# A helical minibinder against riboflavin kinase

The starting design was a 63-residue, three-helix minibinder set against a largely helical face of riboflavin kinase from Sulfolobales. All structures and binding effects here were computed, and would need experiments to confirm them.

Target sequence: MIKLTDEGEKMLRECAESLVDLFAKNRIVKIKAKVTSGLGEGRIFVSLPYYMEAFNKFLGFQPYPGTLNAVIYDRISMENRLLLDLSRGILIPEHKEPNRVLGSVKAFPASINSVSPVAVVIPTRTTHPKSVVELLSPHKLREKLELEDGDEIEIEVYL

Starting binder: SLRSIFRRLFDIEDEEEFDKLFYGFMDVSENVKNGEEVSEEELEDAVDAALHFLYYYYFERPQ

The binder's Phe6, Phe25, Val32, Leu43 and Val47 covered a hydrophobic strip formed by target Leu12, Leu19, Leu22 and Phe23. Its third helix also ran across target Met78, Leu82 and Leu83, and supplied Glu40 and Glu44 for salt bridges to target Arg27.

## 1. Phe25 to Tyr

Changing Phe25 to Tyr was neutral for predicted binding, so the starting design remained the current lead. The ring, on helix 2, still lay against target Leu12 and Leu19, and its hydroxyl bonded to the Leu12 backbone. That bond may only have repaid the cost of taking a hydroxyl out of water.

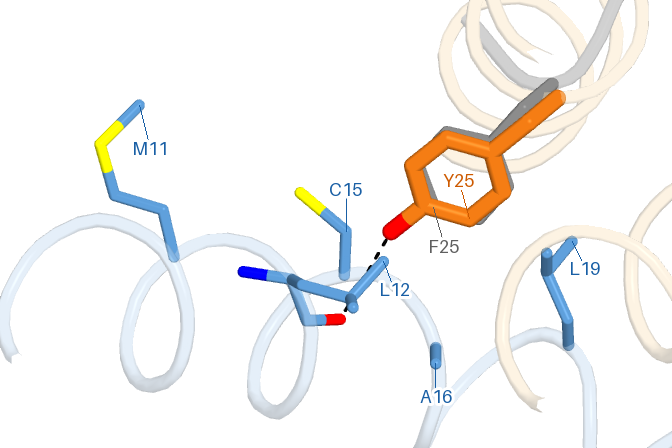
Phe25 (gray) to Tyr (orange), with target residues including Leu12 and Leu19 in blue. These views use one predicted model apiece and draw its polar contacts as dashes; the text follows the consensus of the predictions, so the two can differ.

## 2. Glu40 to Asp, Tyr58 to His, Glu60 to Ala

Following Glu40 to Asp, Tyr58 to His and Glu60 to Ala, the target was predicted to be bound worse than by the current lead. The mutant could not be placed reliably. Shorter side chains may have weakened Glu40's bridge to target Arg27 or Tyr58's hydrogen bond to target Glu9.

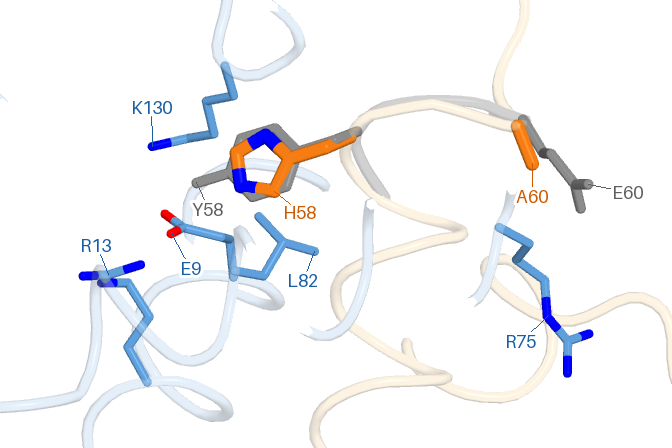
Tyr58 to His and Glu60 to Ala, near target Glu9, Arg75 and Lys130.

## 3. Glu44 to Asp, Tyr55 to Lys, Phe59 to Ile

With Glu44 to Asp, Tyr55 to Lys and Phe59 to Ile, binding was expected to be poorer. Both original rings had rested on target Met78, while Glu44 paired with target Arg27. Lost aromatic coverage was a plausible cause, but the mutant's position was uncertain.

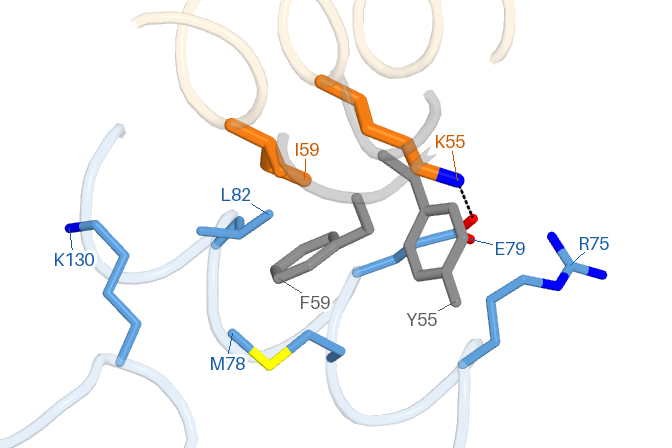
Tyr55 to Lys and Phe59 to Ile, near target Met78, Glu79 and Leu82.

## 4. Tyr56 to Asn

Computationally, the binder carrying Tyr56 to Asn bound comparably to the current lead and was not kept. Tyr56 had no lasting partner, whereas Asn hydrogen-bonded to target Arg75. Binder Val28 also met target Leu19, but binder Glu44 lost its salt bridge, so gains and losses may have cancelled.

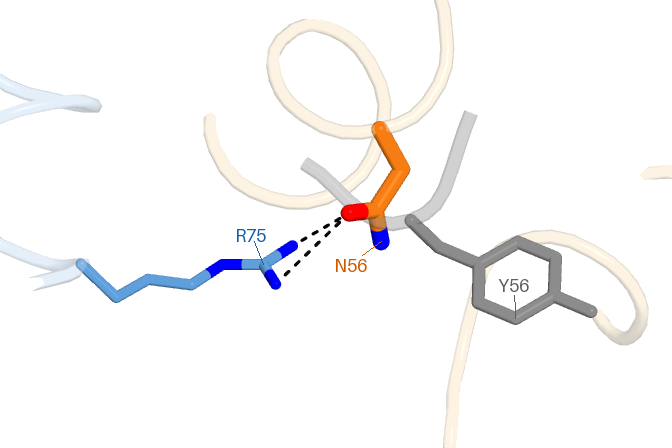
Tyr56 to Asn, beside target Arg75.

## 5. Arg8 to His, Ala50 to Met, Leu51 to Met

Together, Arg8 to His, Ala50 to Met and Leu51 to Met were a predicted downgrade. Ala50 had grazed target Ala16, and Leu51 had nestled among target Glu79, Leu82 and Leu83. The methionines may have crowded this face of helix 3, though no dependable structure emerged to show it.

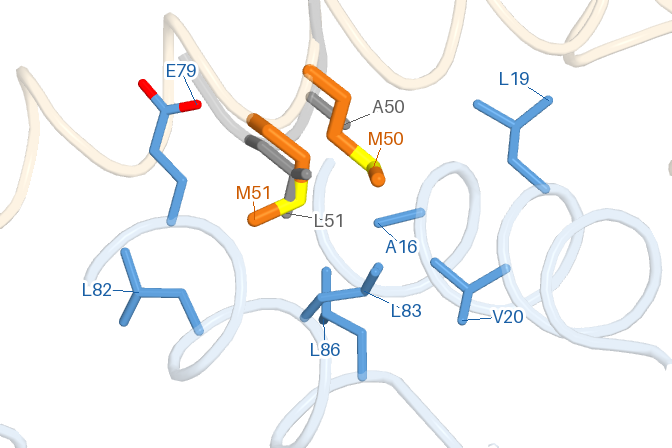
Ala50 to Met and Leu51 to Met, near target Ala16, Leu82 and Leu83.

## 6. Leu2 to Arg, Glu40 to Gly, Leu54 to Tyr

After Leu2 to Arg, Glu40 to Gly and Leu54 to Tyr, modelled binding was worse, and the binder's placement was unclear. Leu2 and Leu54 had made hydrophobic contact with target Met11 and Leu86, respectively. Glycine could not bridge to target Arg27 and tends to loosen helices. Any of these changes could have contributed.

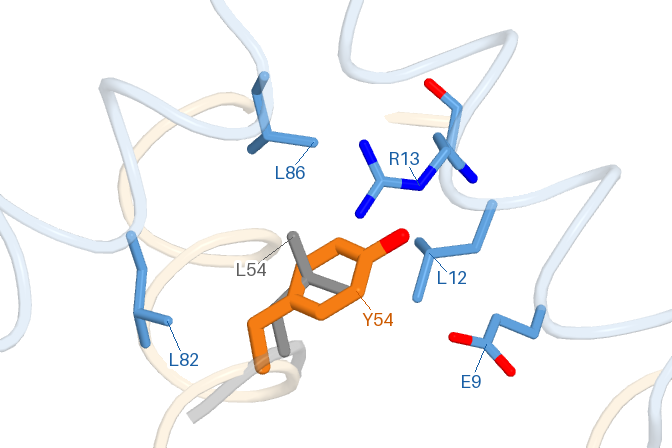
Leu54 to Tyr, near target Leu12, Leu82 and Leu86.

## 7. Val32 to Pro, Glu60 to Ala, Arg61 to Gly

With Val32 to Pro, Glu60 to Ala and Arg61 to Gly, binding was expected to be far poorer. No trustworthy complex emerged. Glu60 and Arg61 had been peripheral, but Val32 had leaned on target Ser18, Leu19 and Leu22. Proline, lacking a backbone amide hydrogen, may have distorted helix 2 there.

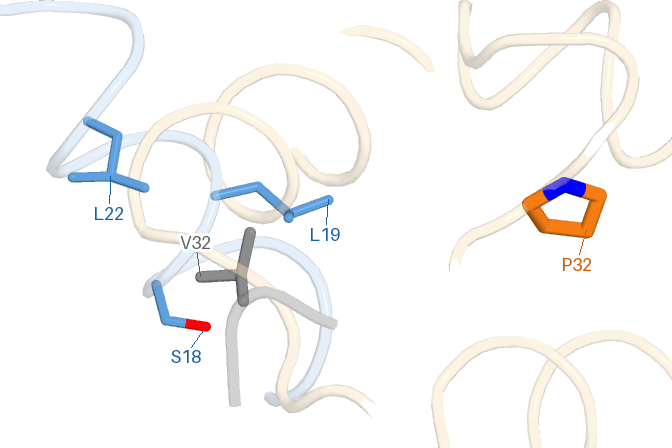
Val32 to Pro, overlaid on the earlier pose near target Ser18, Leu19 and Leu22.

## 8. Phe6 to Met, Val47 to Tyr, Ala50 to Val

Computationally, the mutant carrying Phe6 to Met, Val47 to Tyr and Ala50 to Val bound far less favorably. Phe6 had covered target Leu12, and Val47 had fitted against target Leu19 and Phe23. Tyrosine was perhaps too bulky for that spot, although the new contacts could not be established.

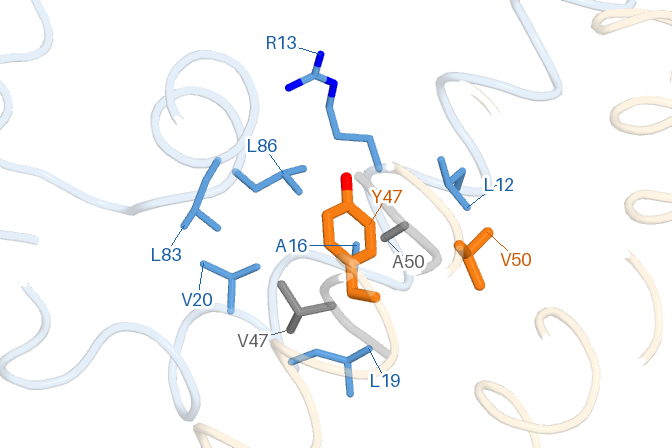
Val47 to Tyr and Ala50 to Val, overlaid on the earlier pose near target Ala16, Leu19 and Leu83.

## 9. Leu9 to Tyr, Glu30 to Met, Val32 to Ala

Together, Leu9 to Tyr, Glu30 to Met and Val32 to Ala were a predicted upgrade, and this mutant became the current lead. Leu9, on helix 1, had lacked a steady partner, whereas Tyr9 donated a hydrogen bond to target Glu9. Position 30 stayed off the interface, and the smaller Ala32 only brushed target Leu19 and Leu22. Binder Val28 gained contact with Leu19, while binder Glu44 let go of target Phe23 and Arg27. The new bond may have helped, but no change was tested alone.

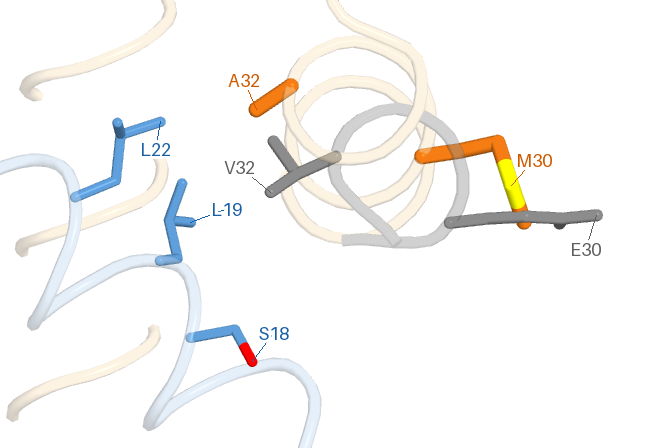
Val32 to Ala and Glu30 to Met, with target Ser18, Leu19 and Leu22.

## 10. Ala50 to Leu

Following Ala50 to Leu, the target was predicted to be bound about as well as by the current lead, which was retained. Leucine kept contact with target Ala16 and reached Leu86. The binder shifted, gaining target Cys15 and Ser18 through helix 2 but losing helix 1 contacts with target Gly8 and Glu9, apparently an even trade.

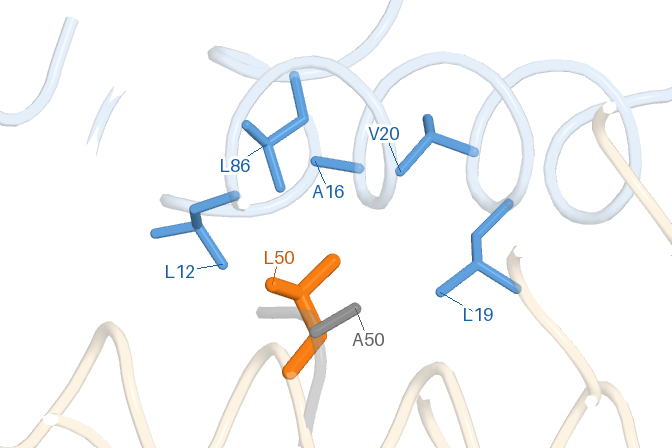
Ala50 to Leu, near target Ala16 and Leu86.

## 11. Tyr55 to Phe

With Tyr55 to Phe, binding was expected to be comparable, and the change was not adopted. In the current lead Tyr55 only skimmed target Leu82, whereas Phe rested on target Met78. The hydroxyl seemed dispensable in this arrangement.

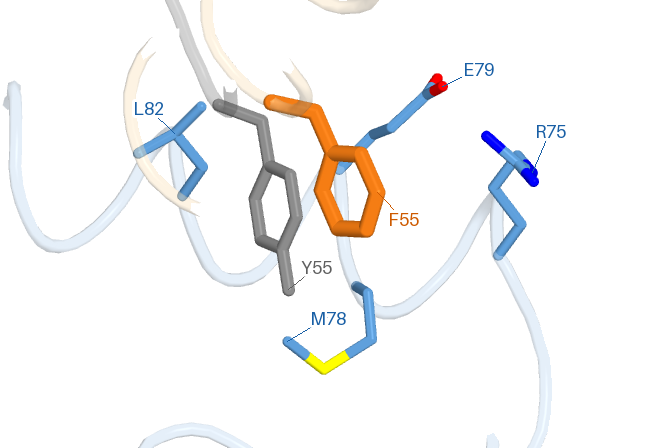
Tyr55 to Phe, near target Met78 and Leu82.

## 12. Ser29 to His, Leu51 to Lys, Tyr55 to Pro

Computationally, the binder carrying Ser29 to His, Leu51 to Lys and Tyr55 to Pro bound far less favorably, with no settled placement. Ser29 had lightly met target Cys15 and Leu19, and Leu51 had lain against target Val20 and Leu83. Proline may have disrupted helix 3, or losing the serine may have mattered.

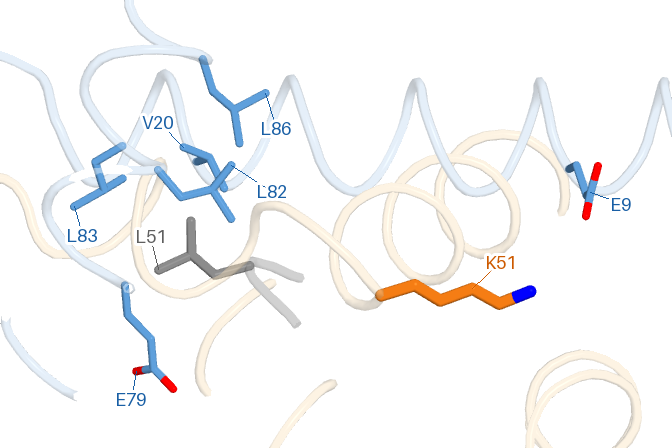
Leu51 to Lys, overlaid on the earlier pose near target Val20, Glu79 and Leu83.

## 13. Phe25 to Leu, Leu51 to Ala, Phe53 to Asn

Phe25 to Leu, Leu51 to Ala and Phe53 to Asn amounted to a large predicted downgrade. Phe25 had covered target Cys15, Ala16 and Leu19, and Phe53 had covered target Leu12 and Arg13. Each change removed hydrophobic bulk, probably leaving too little to bury, though the resulting complex was uncertain.

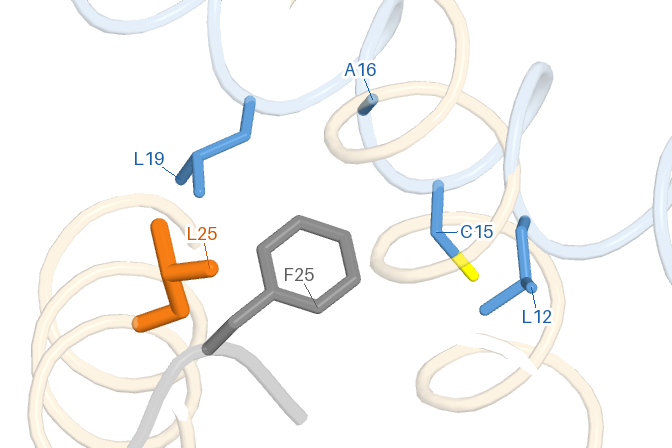
Phe25 to Leu, overlaid on the earlier pose near target Cys15, Ala16 and Leu19.

## 14. Ser29 to Ala

After Ser29 to Ala, modelled binding was far worse, and the binder could not be positioned with confidence. Only a hydroxyl had been removed. The serine's faint contacts with target Cys15 and Leu19 did not explain so large an effect.

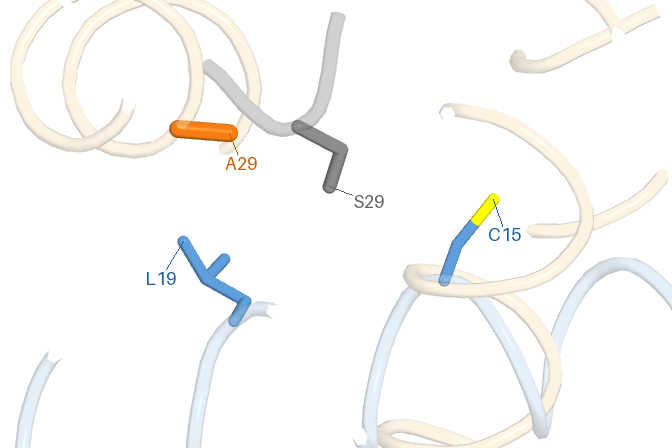
Ser29 to Ala, overlaid on the earlier pose near target Cys15 and Leu19.

## 15. Leu51 to Lys

With Leu51 to Lys alone, binding was expected to be far better, and this mutant became the current lead. Leucine had contacted target Val20 and Leu83. Lysine kept Leu83, lay along target Glu79 and hydrogen-bonded to target Asn80, so its hydrocarbon stem and polar tip seemed to suit this mixed surface.

The binder also shifted: its Phe6 met target Met11 and its Tyr9 bonded to target Glu7, while its Leu2 lost contacts. The drop in mutant 12 therefore probably arose from the accompanying changes.

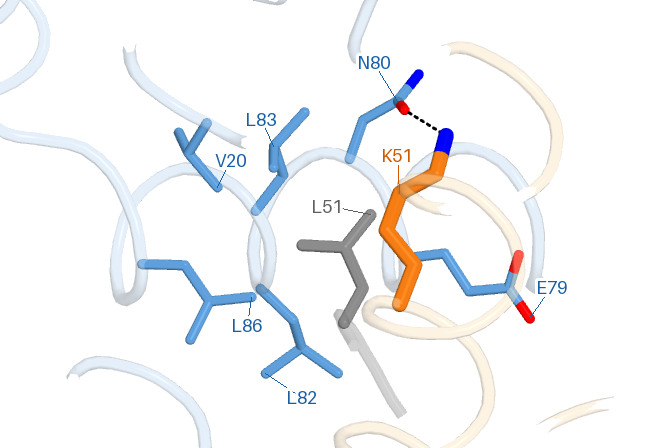
Leu51 to Lys, near target Glu79, Asn80 and Leu83.

## 16. Tyr57 to Asn

Computationally, the binder carrying Tyr57 to Asn bound far less favorably than the current lead. Tyrosine had lain over target Thr5 and Gly8 and bonded to their backbone. Asparagine bonded instead to target Glu9 and Arg13, and the binder moved, giving up the new Phe6 and Tyr9 contacts. The replacement bonds apparently could not match the ring's fit.

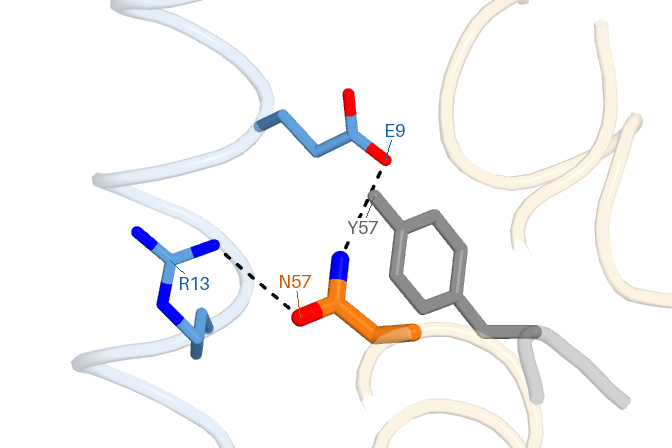
Tyr57 to Asn, with the old binder overlaid on the new pose near target Glu9 and Arg13.

## 17. His52 to Asp

Changing His52 to Asp was a large predicted downgrade. Histidine had scarcely reached target Arg75. Aspartate formed a salt bridge with it but also came close to the like-charged target Glu79. The binder shifted, parting its Phe6 from target Met11 and its Tyr9 from target Glu7. Repulsion and displacement may have outweighed the bridge.

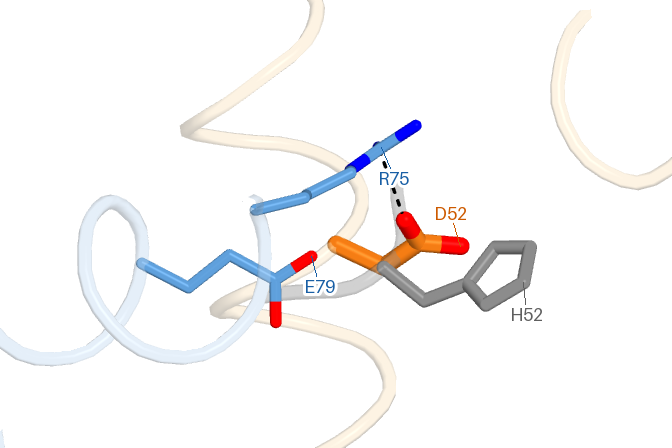
His52 to Asp, near target Arg75 and Glu79.

## What the target favored

The best design was mutant 15, predicted to bind far better than the start, with a confidently modelled interface. It carried Leu9 to Tyr, Glu30 to Met, Val32 to Ala and Leu51 to Lys.

Final binder: SLRSIFRRYFDIEDEEEFDKLFYGFMDVSMNAKNGEEVSEEELEDAVDAAKHFLYYYYFERPQ

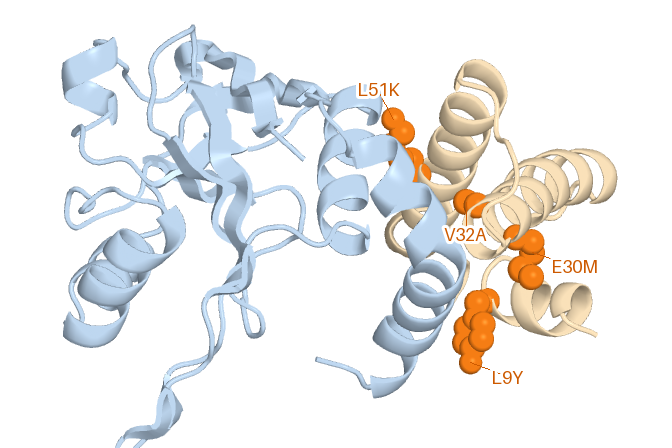
The final complex, with the target pale blue, the binder pale orange and side chains differing from the start as orange spheres.

The predictions favored a hydrophobic center: aromatic binder residues at 6, 10 and 25 over the target helix bearing Met11, Leu12 and Leu19, and aliphatic ones at 43, 47 and 54 against target Leu19, Phe23, Leu83 and Leu86. Either Tyr or Phe served at 55 when tested.

Around that center, they favored binder side chains that both made close contact and hydrogen-bonded: Lys51 toward target Asn80, Tyr57 over target Thr5 and Gly8, and, less certainly, Tyr9 and Tyr58 toward target Glu7 and Glu9. Binder glutamates at 40, 44 and 60 paired with target Arg27 and Arg75, and Ser29 was worth keeping for unclear reasons.

The predictions disfavored aspartate at 52 and asparagine at 57, even though each formed new polar contacts. On the weaker evidence of combined changes, they also argued against prolines within the helices, a bulky ring at 47 and shrinking the central hydrophobic side chains.